Engineer: The target is a bacterial DUF1579 domain-containing protein: MGCGSEDCGCGHDQAVEDPMAAFAEMAAPAPEHKNLDVFVGEWDAEVKMWMGPGEPHVSHGVMVNAWVLGNRWVEQKYEGTGYDFKGQGLFGFNKTTGKYEGLWIDTCSTFMQTDTGDYDATSKTFTMTSRMLCPQSKEEMAKRSVIKVHSPDKHSMEMYFQAEGQPETKCMEITYTRRK

The starting design is a 74-residue minibinder: RHREEFERAIRELKEVRERVEDNPELGALLDNSLSLWEFFYDRLNPEHFTDSFIDSIRRTLDVMEELADEDERR

Folding the sequences together gives this model.
Amino acid sequence: MGCGSEDCGCGHDQAVEDPMAAFAEMAAPAPEHKNLDVFVGEWDAEVKMWMGPGEPHVSHGVMVNAWVLGNRWVEQKYEGTGYDFKGQGLFGFNKTTGKYEGLWIDTCSTFMQTDTGDYDATSKTFTMTSRMLCPQSKEEMAKRSVIKVHSPDKHSMEMYFQAEGQPETKCMEITYTRRK
Amino acid sequence: RHREEFERAIRELKEVRERVEDNPELGALLDNSLSLWEFFYDRLNPEHFTDSFIDSIRRTLDVMEELADEDERR
């Protein structure tokens, strides 16, 4: 096996002789976590939601985001303004897979929504995707969320929905403006 | 009450979809909406079917009916 014999140069991991140091390095945040810094703070949200053709439904809310668990996840807490809606999320980076990961739960369902994706530093854009099944039809559906950082005080999210066999359509757009 | 209104709107959307069977582009648009509405109907807690949500559903259905009416006039 070429890896084993040719690995004498990459050798024994002498650093792994100290398991506490190796363990701490694996557990530490990566530079990729810093790309999430911009989301921290309090944000006014304008949410546009399209249920089909025509004008979107517009609603507003407040999102409060903070680092938790030693700068490993940005915890997100959302409250609707003038209506009874709450949501919570986590946004992080998985060093093992090299992917950003998201989780969202809210008062509209008992379903935990997860997604994974990549960040493009040139465009300052996260592209997050997930796949899900409709419980009734068992059809596979896809969701794609595009999160773009416009400035330290503004970012947006566009969400695209695709039912099996259909073209992708935009179903949601949120604009976040830093409060204060 | 709002859950029943949403269920009725889904049935009405299915009826509109049948009216445009010979228009693939419009049919795909309605199929996307139908899939999204059925997903919400199956997943959302009934208490979140607010007046504002139902109004949005009804307005969207009105647009779809107008598109179907225009299609039939062609």

How does it sit?

Analyst: Every structure and binding outcome here is computed, not measured. The binder's second helix lies across target Met51, Phe161, Met132 and Phe111. The following loop meets target Thr107 and Cys108, and the third helix runs along the target's Met51 to His57 stretch.

Engineer: What does p.Arg43Phe + p.Phe53Tyr do to the binder?

Analyst: It makes a better predicted binder, and both swaps carry forward. At the end of the second helix, Phe43 loses arginine's hydrogen bond to the target Leu133 backbone but keeps target Phe111 and Pro135 and adds Cys134. A ring plausibly suits that nonpolar patch. In the third helix, Tyr53 extends from target Met51 to Met49 and His57. Either swap could be responsible.

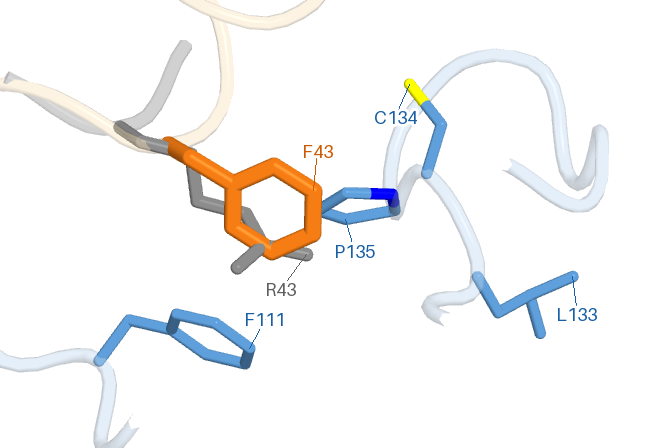
Binder p.Arg43Phe near target Phe111, Cys134 and Pro135, with the old side chain gray, the new orange and target residues blue. In every panel, a dashed line is a polar contact in that particular model; the text follows the consensus of the predictions, so the two can differ.

Engineer: And p.Asn32Gln + p.Leu44Met on top of that?

Analyst: Binding is predicted to improve, making this the best design so far. In the second helix, Asn32 hydrogen-bonds to target Gln166. The longer Gln32 rests against that residue and bonds to the backbone of target Pro167 and Glu168, so reach may help. Loop residue Met44 touches target Cys108, as leucine does.

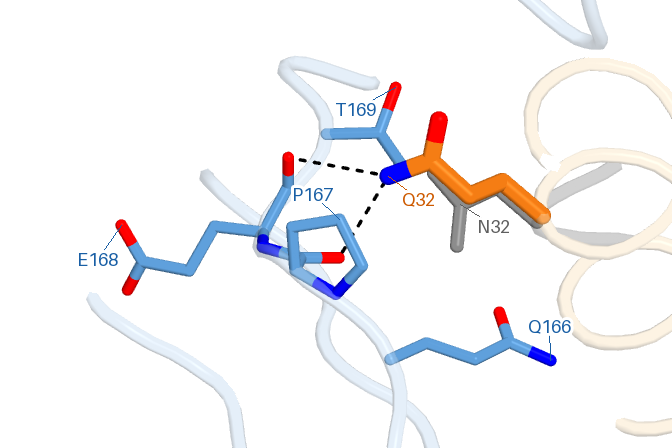
Binder p.Asn32Gln beside target Gln166, Pro167 and Glu168.

Engineer: What about p.Phe43His + p.Tyr53Arg?

Analyst: That design is a far poorer predicted binder. It has no reliable placement on the target, so its contacts cannot be read. Making two well-packed aromatic positions more polar is a plausible cause.

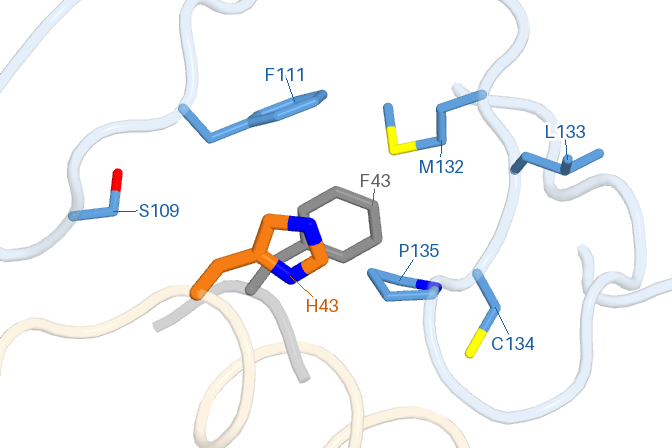
Binder p.Phe43His with target Phe111, Cys134 and Pro135.

Engineer: How does p.Leu36Phe + p.Asn45Ser fare?

Analyst: It is predicted to impair binding. In the second helix, Phe36 meets the same target Met51, Phe161 and Cys171 as leucine, and Ser45 keeps the loop's backbone bond to target Cys108. Binder Ser33 and Phe40 lose their contacts with target Met51, perhaps because the ring crowds them.

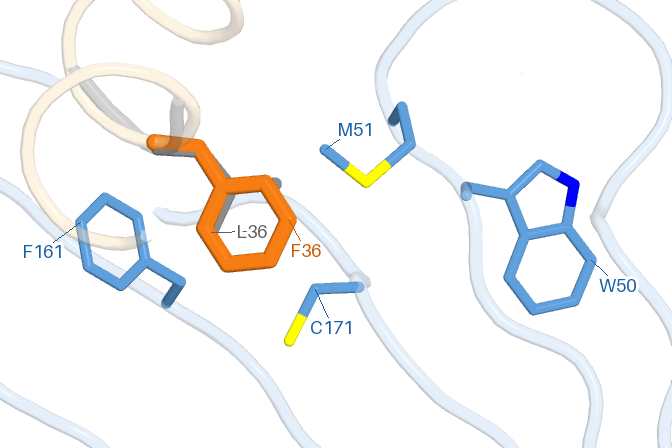
Binder p.Leu36Phe among target Met51, Phe161 and Cys171.

Engineer: And p.Tyr53Phe + p.Ser56Thr?

Analyst: This is a better predicted binder and becomes the best design so far. The restored Phe53 keeps target Met49, Met51 and His57, so those contacts need no hydroxyl. Thr56 lies against target His57 as serine does, with an extra methyl, and binder Ile57 regains target Met51. Snugger packing along the third helix may explain the gain.

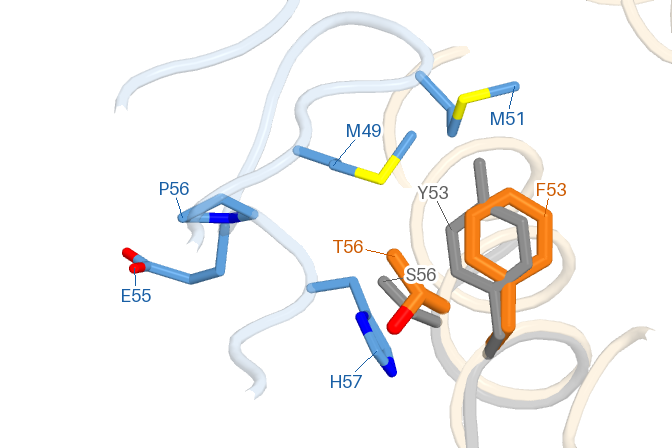
Binder p.Tyr53Phe + p.Ser56Thr beside target Met49, Met51 and His57.

Engineer: What happens with p.Leu36Asp + p.Val63Thr?

Analyst: Predicted binding is severely impaired. Asp36 gives up leucine's packing and only grazes target Met141, Phe161 and Thr169, while binder Gln32 loses its bonds to target Pro167 and Glu168. Thr63 stays on target Pro53, like valine. A charge in a greasy site is the likelier problem.

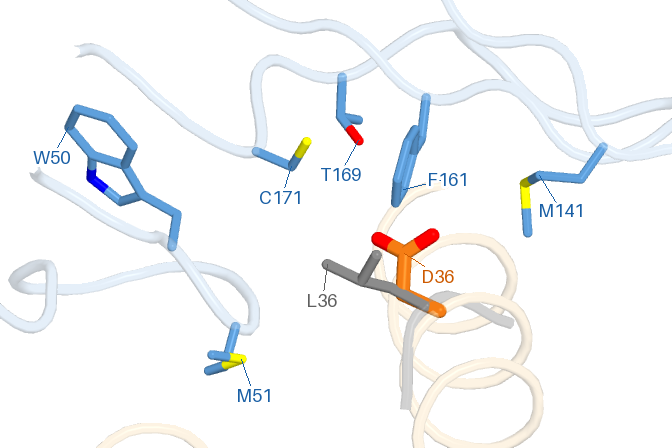
Binder p.Leu36Asp near target Met51, Phe161 and Cys171.

Engineer: And p.Asp42Glu + p.His48Phe?

Analyst: The result is a much poorer predicted binder. Glu42 reaches target Gln136, which aspartate only skims. In the loop, Phe48 contacts target Phe85, Thr107 and Cys108 but cannot make histidine's hydrogen bond to the Thr107 backbone. Binder Phe53 also leaves target Met49 and His57, so the new packing may cost a better arrangement.

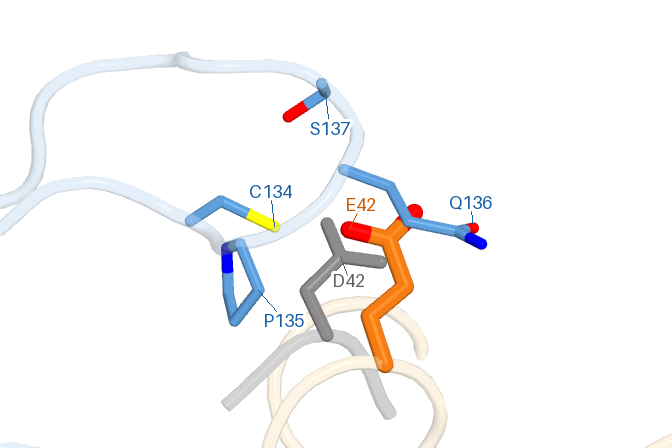
Binder p.Asp42Glu beside target Cys134 and Gln136.

Engineer: What of p.Gln32Trp + p.Thr60Asp?

Analyst: Together they are predicted to impair binding greatly. Trp32 trades the backbone bonds to target Pro167 and Glu168 for one to Phe161, and packs against target Met51, Phe161 and Cys171. Asp60, in the third helix, adds bonds to the backbone of target Gly52 and Gly54. The contacts alone do not explain the drop, though shielding aspartate from water could be costly.

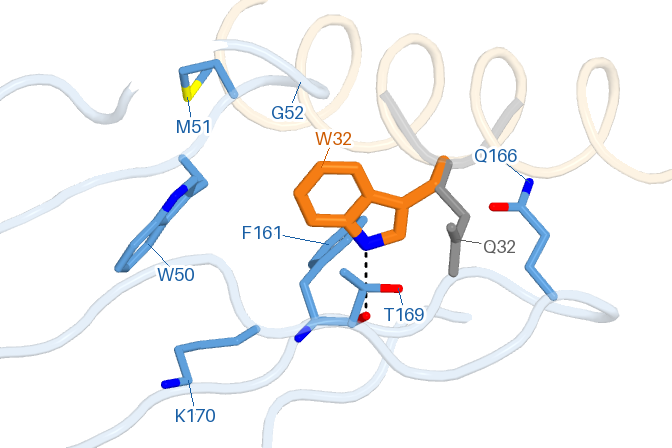
Binder p.Gln32Trp near target Met51, Phe161, Gln166 and Thr169.

Engineer: And p.Ser33Val + p.Phe43Trp?

Analyst: That gives a poorer predicted binder. Val33 settles against target Gly52, which serine just brushes, and Trp43 keeps phenylalanine's partners. Binder Gln32 loses target Thr169 and binder Leu67 loses target Pro53, so the added bulk may shift the fit.

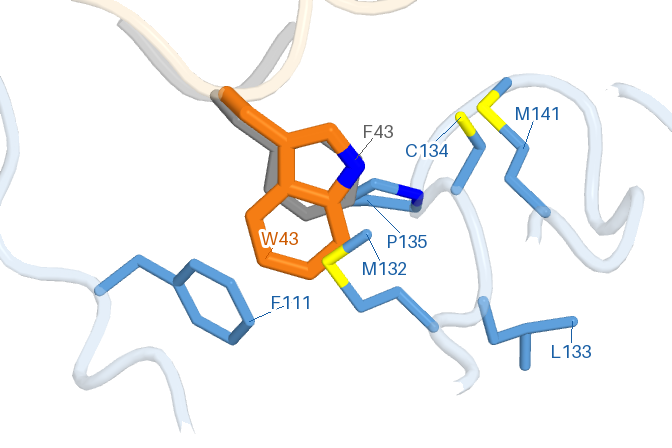
Binder p.Phe43Trp against target Phe111, Cys134 and Pro135.

Engineer: How about p.Leu36Phe + p.Ser52Asp?

Analyst: A large impairment of binding is predicted. Phe36 again keeps leucine's partners. At the start of the third helix, Asp52 loses serine's hydrogen bond to target His57, and binder Phe53 slips off target Met49 and His57. Serine may help seat that helix.

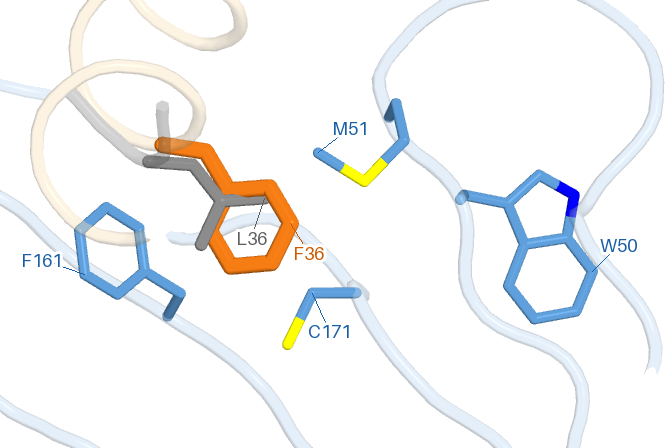
Binder p.Leu36Phe beside target Trp50, Met51, Phe161 and Cys171.

Engineer: And p.Leu36Phe + p.Phe43Ile?

Analyst: This too is a poorer predicted binder. Phe36 gains no new partners, while Ile43 makes only glancing contact around target Phe111 and Pro135. A short, branched side chain probably cannot cover that patch as a ring does.

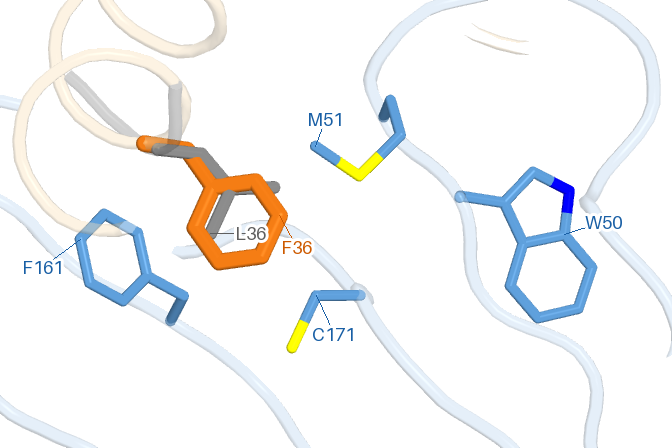
Binder p.Leu36Phe with target Met51, Phe161 and Cys171.

Engineer: What does p.Phe43Tyr + p.Met44Phe do?

Analyst: Predicted binding is essentially unchanged, so the best design so far stands. Tyr43 keeps target Phe111 and Pro135, exchanging the Cys134 contact for a bond to the Leu133 backbone. Phe44 stays on target Cys108. Both swaps seem tolerated, unless their effects cancel.

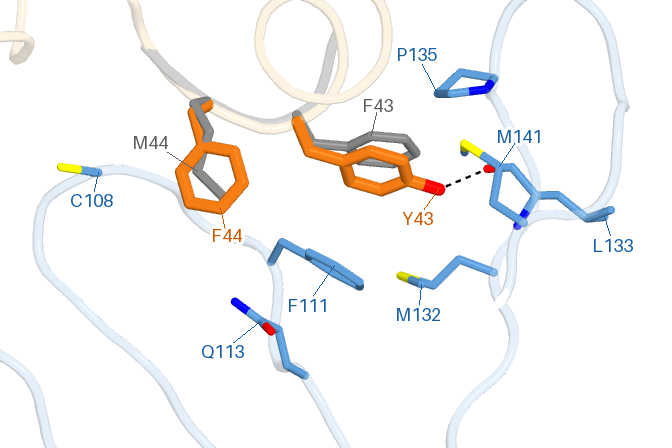
Binder p.Phe43Tyr + p.Met44Phe near target Cys108, Phe111, Leu133 and Pro135.

Engineer: And p.Ser35Phe + p.Ile57Ala?

Analyst: They yield a far poorer predicted binder. In the second helix, Phe35 replaces serine's hydrogen bond to target Gln166 with packing on target Met141 and Ala163. Binder Asp31 and Gln32 also lose bonds to the Gln166 loop. Ala57 still touches target Met51, with less side chain to offer. Disrupted bonding or thinner packing could each contribute.

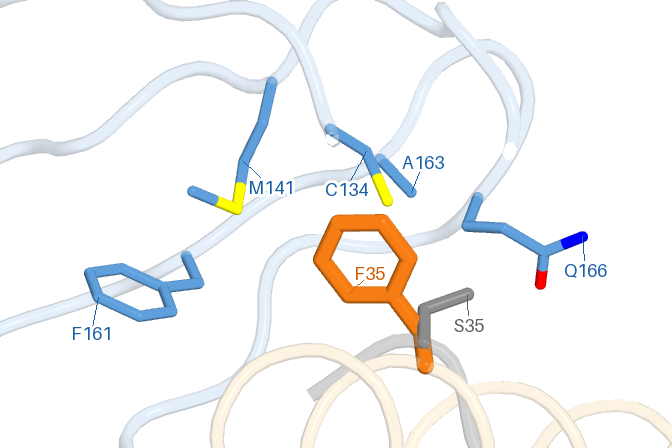
Binder p.Ser35Phe near target Met141, Ala163 and Gln166.

Engineer: What about p.Phe40Trp + p.Ser52Gly?

Analyst: Binding is predicted to be badly impaired. Trp40, in the second helix, retains target Met49 and Met51, but binder Leu36 loses Met51 and binder Phe53 loses Met49, suggesting crowding. Gly52 drops the bond to target His57 and may loosen its helix.

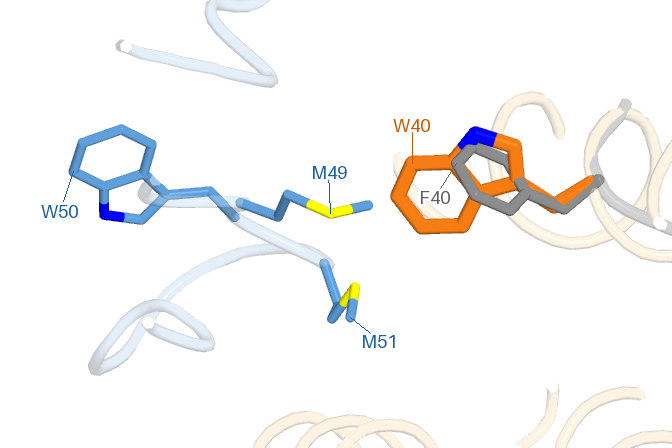
Binder p.Phe40Trp beside target Met49 and Met51.

Engineer: And p.Thr60Asp + p.Leu67Phe?

Analyst: That is a much poorer predicted binder. Asp60 again bonds to the backbone of target Gly52 and Gly54, and Phe67 rests on target Pro53 as leucine does. Binder Gln32 loses target Glu168 and Thr169. Both Asp60 designs fall steeply, which casts suspicion on the charge without isolating it.

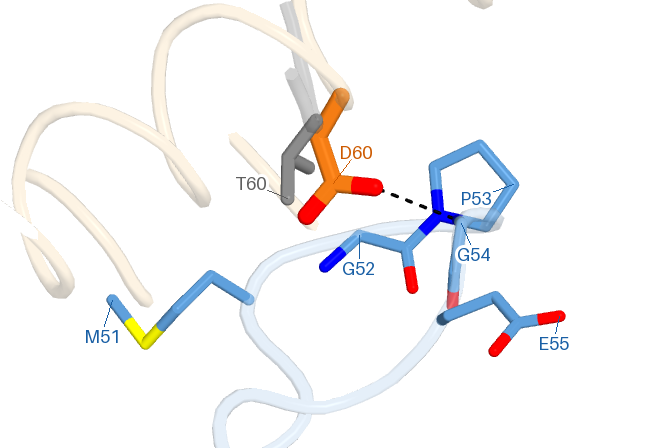
Binder p.Thr60Asp beside target Gly52, Pro53 and Gly54.

Engineer: How does p.Leu36Tyr + p.Ile57Leu come out?

Analyst: It is predicted to impair binding sharply. Tyr36 keeps leucine's target partners, and Leu57 stays on target Met51. Binder Asp31 loses its bond to target Gln166, and binder Gln32 exchanges its bond to target Glu168 for one to Thr169. The larger ring may disturb that neighboring network.

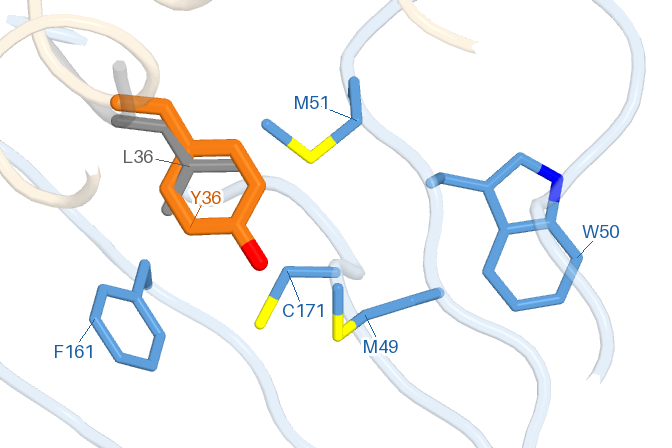
Binder p.Leu36Tyr among target Met51, Phe161 and Cys171.

Engineer: Which design is best overall?

Analyst: The one carrying p.Asn32Gln + p.Arg43Phe + p.Leu44Met + p.Ser56Thr, a far better predicted binder than the start, with a confidently modelled interface: RHREEFERAIRELKEVRERVEDNPELGALLDQSLSLWEFFYDFMNPEHFTDSFIDTIRRTLDVMEELADEDERR

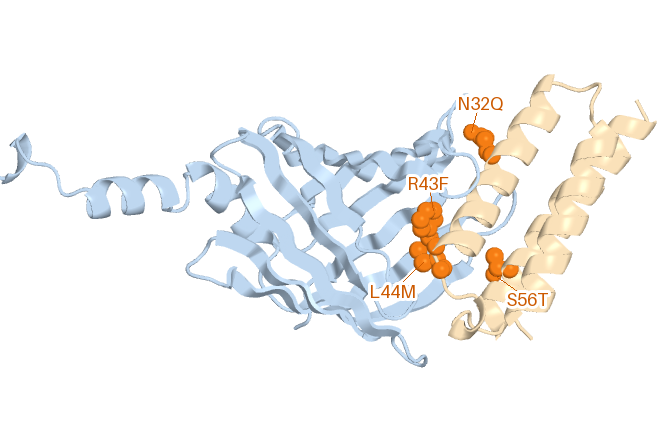
The final complex, with the target pale blue, the binder pale orange and side chains that differ from the start as orange spheres.

Engineer: So what does this target want from a binder?

Analyst: The predictions favor nonpolar packing flanked by hydrogen bonds, although paired swaps leave individual credit uncertain. Binder Leu36, Trp37, Phe40, Phe53 and Ile57 surround target Met51, while binder Phe39 covers target Met132, Met141 and Phe161. Position 43 suits phenylalanine, or perhaps tyrosine, against target Phe111 and Pro135. Binder Met44 meets target Cys108, and binder Thr56 meets target His57.

At the edges, they favor polar binder residues: Gln32 and Ser35 for the target's Gln166 loop, His48 for the target Thr107 backbone, and Ser52 for target His57.

They disfavor designs with aromatics or aspartate at binder position 36, aspartate at 60, tryptophan at 40 or 43, or large rings replacing those polar residues. Extra contacts at one spot often come with losses at another.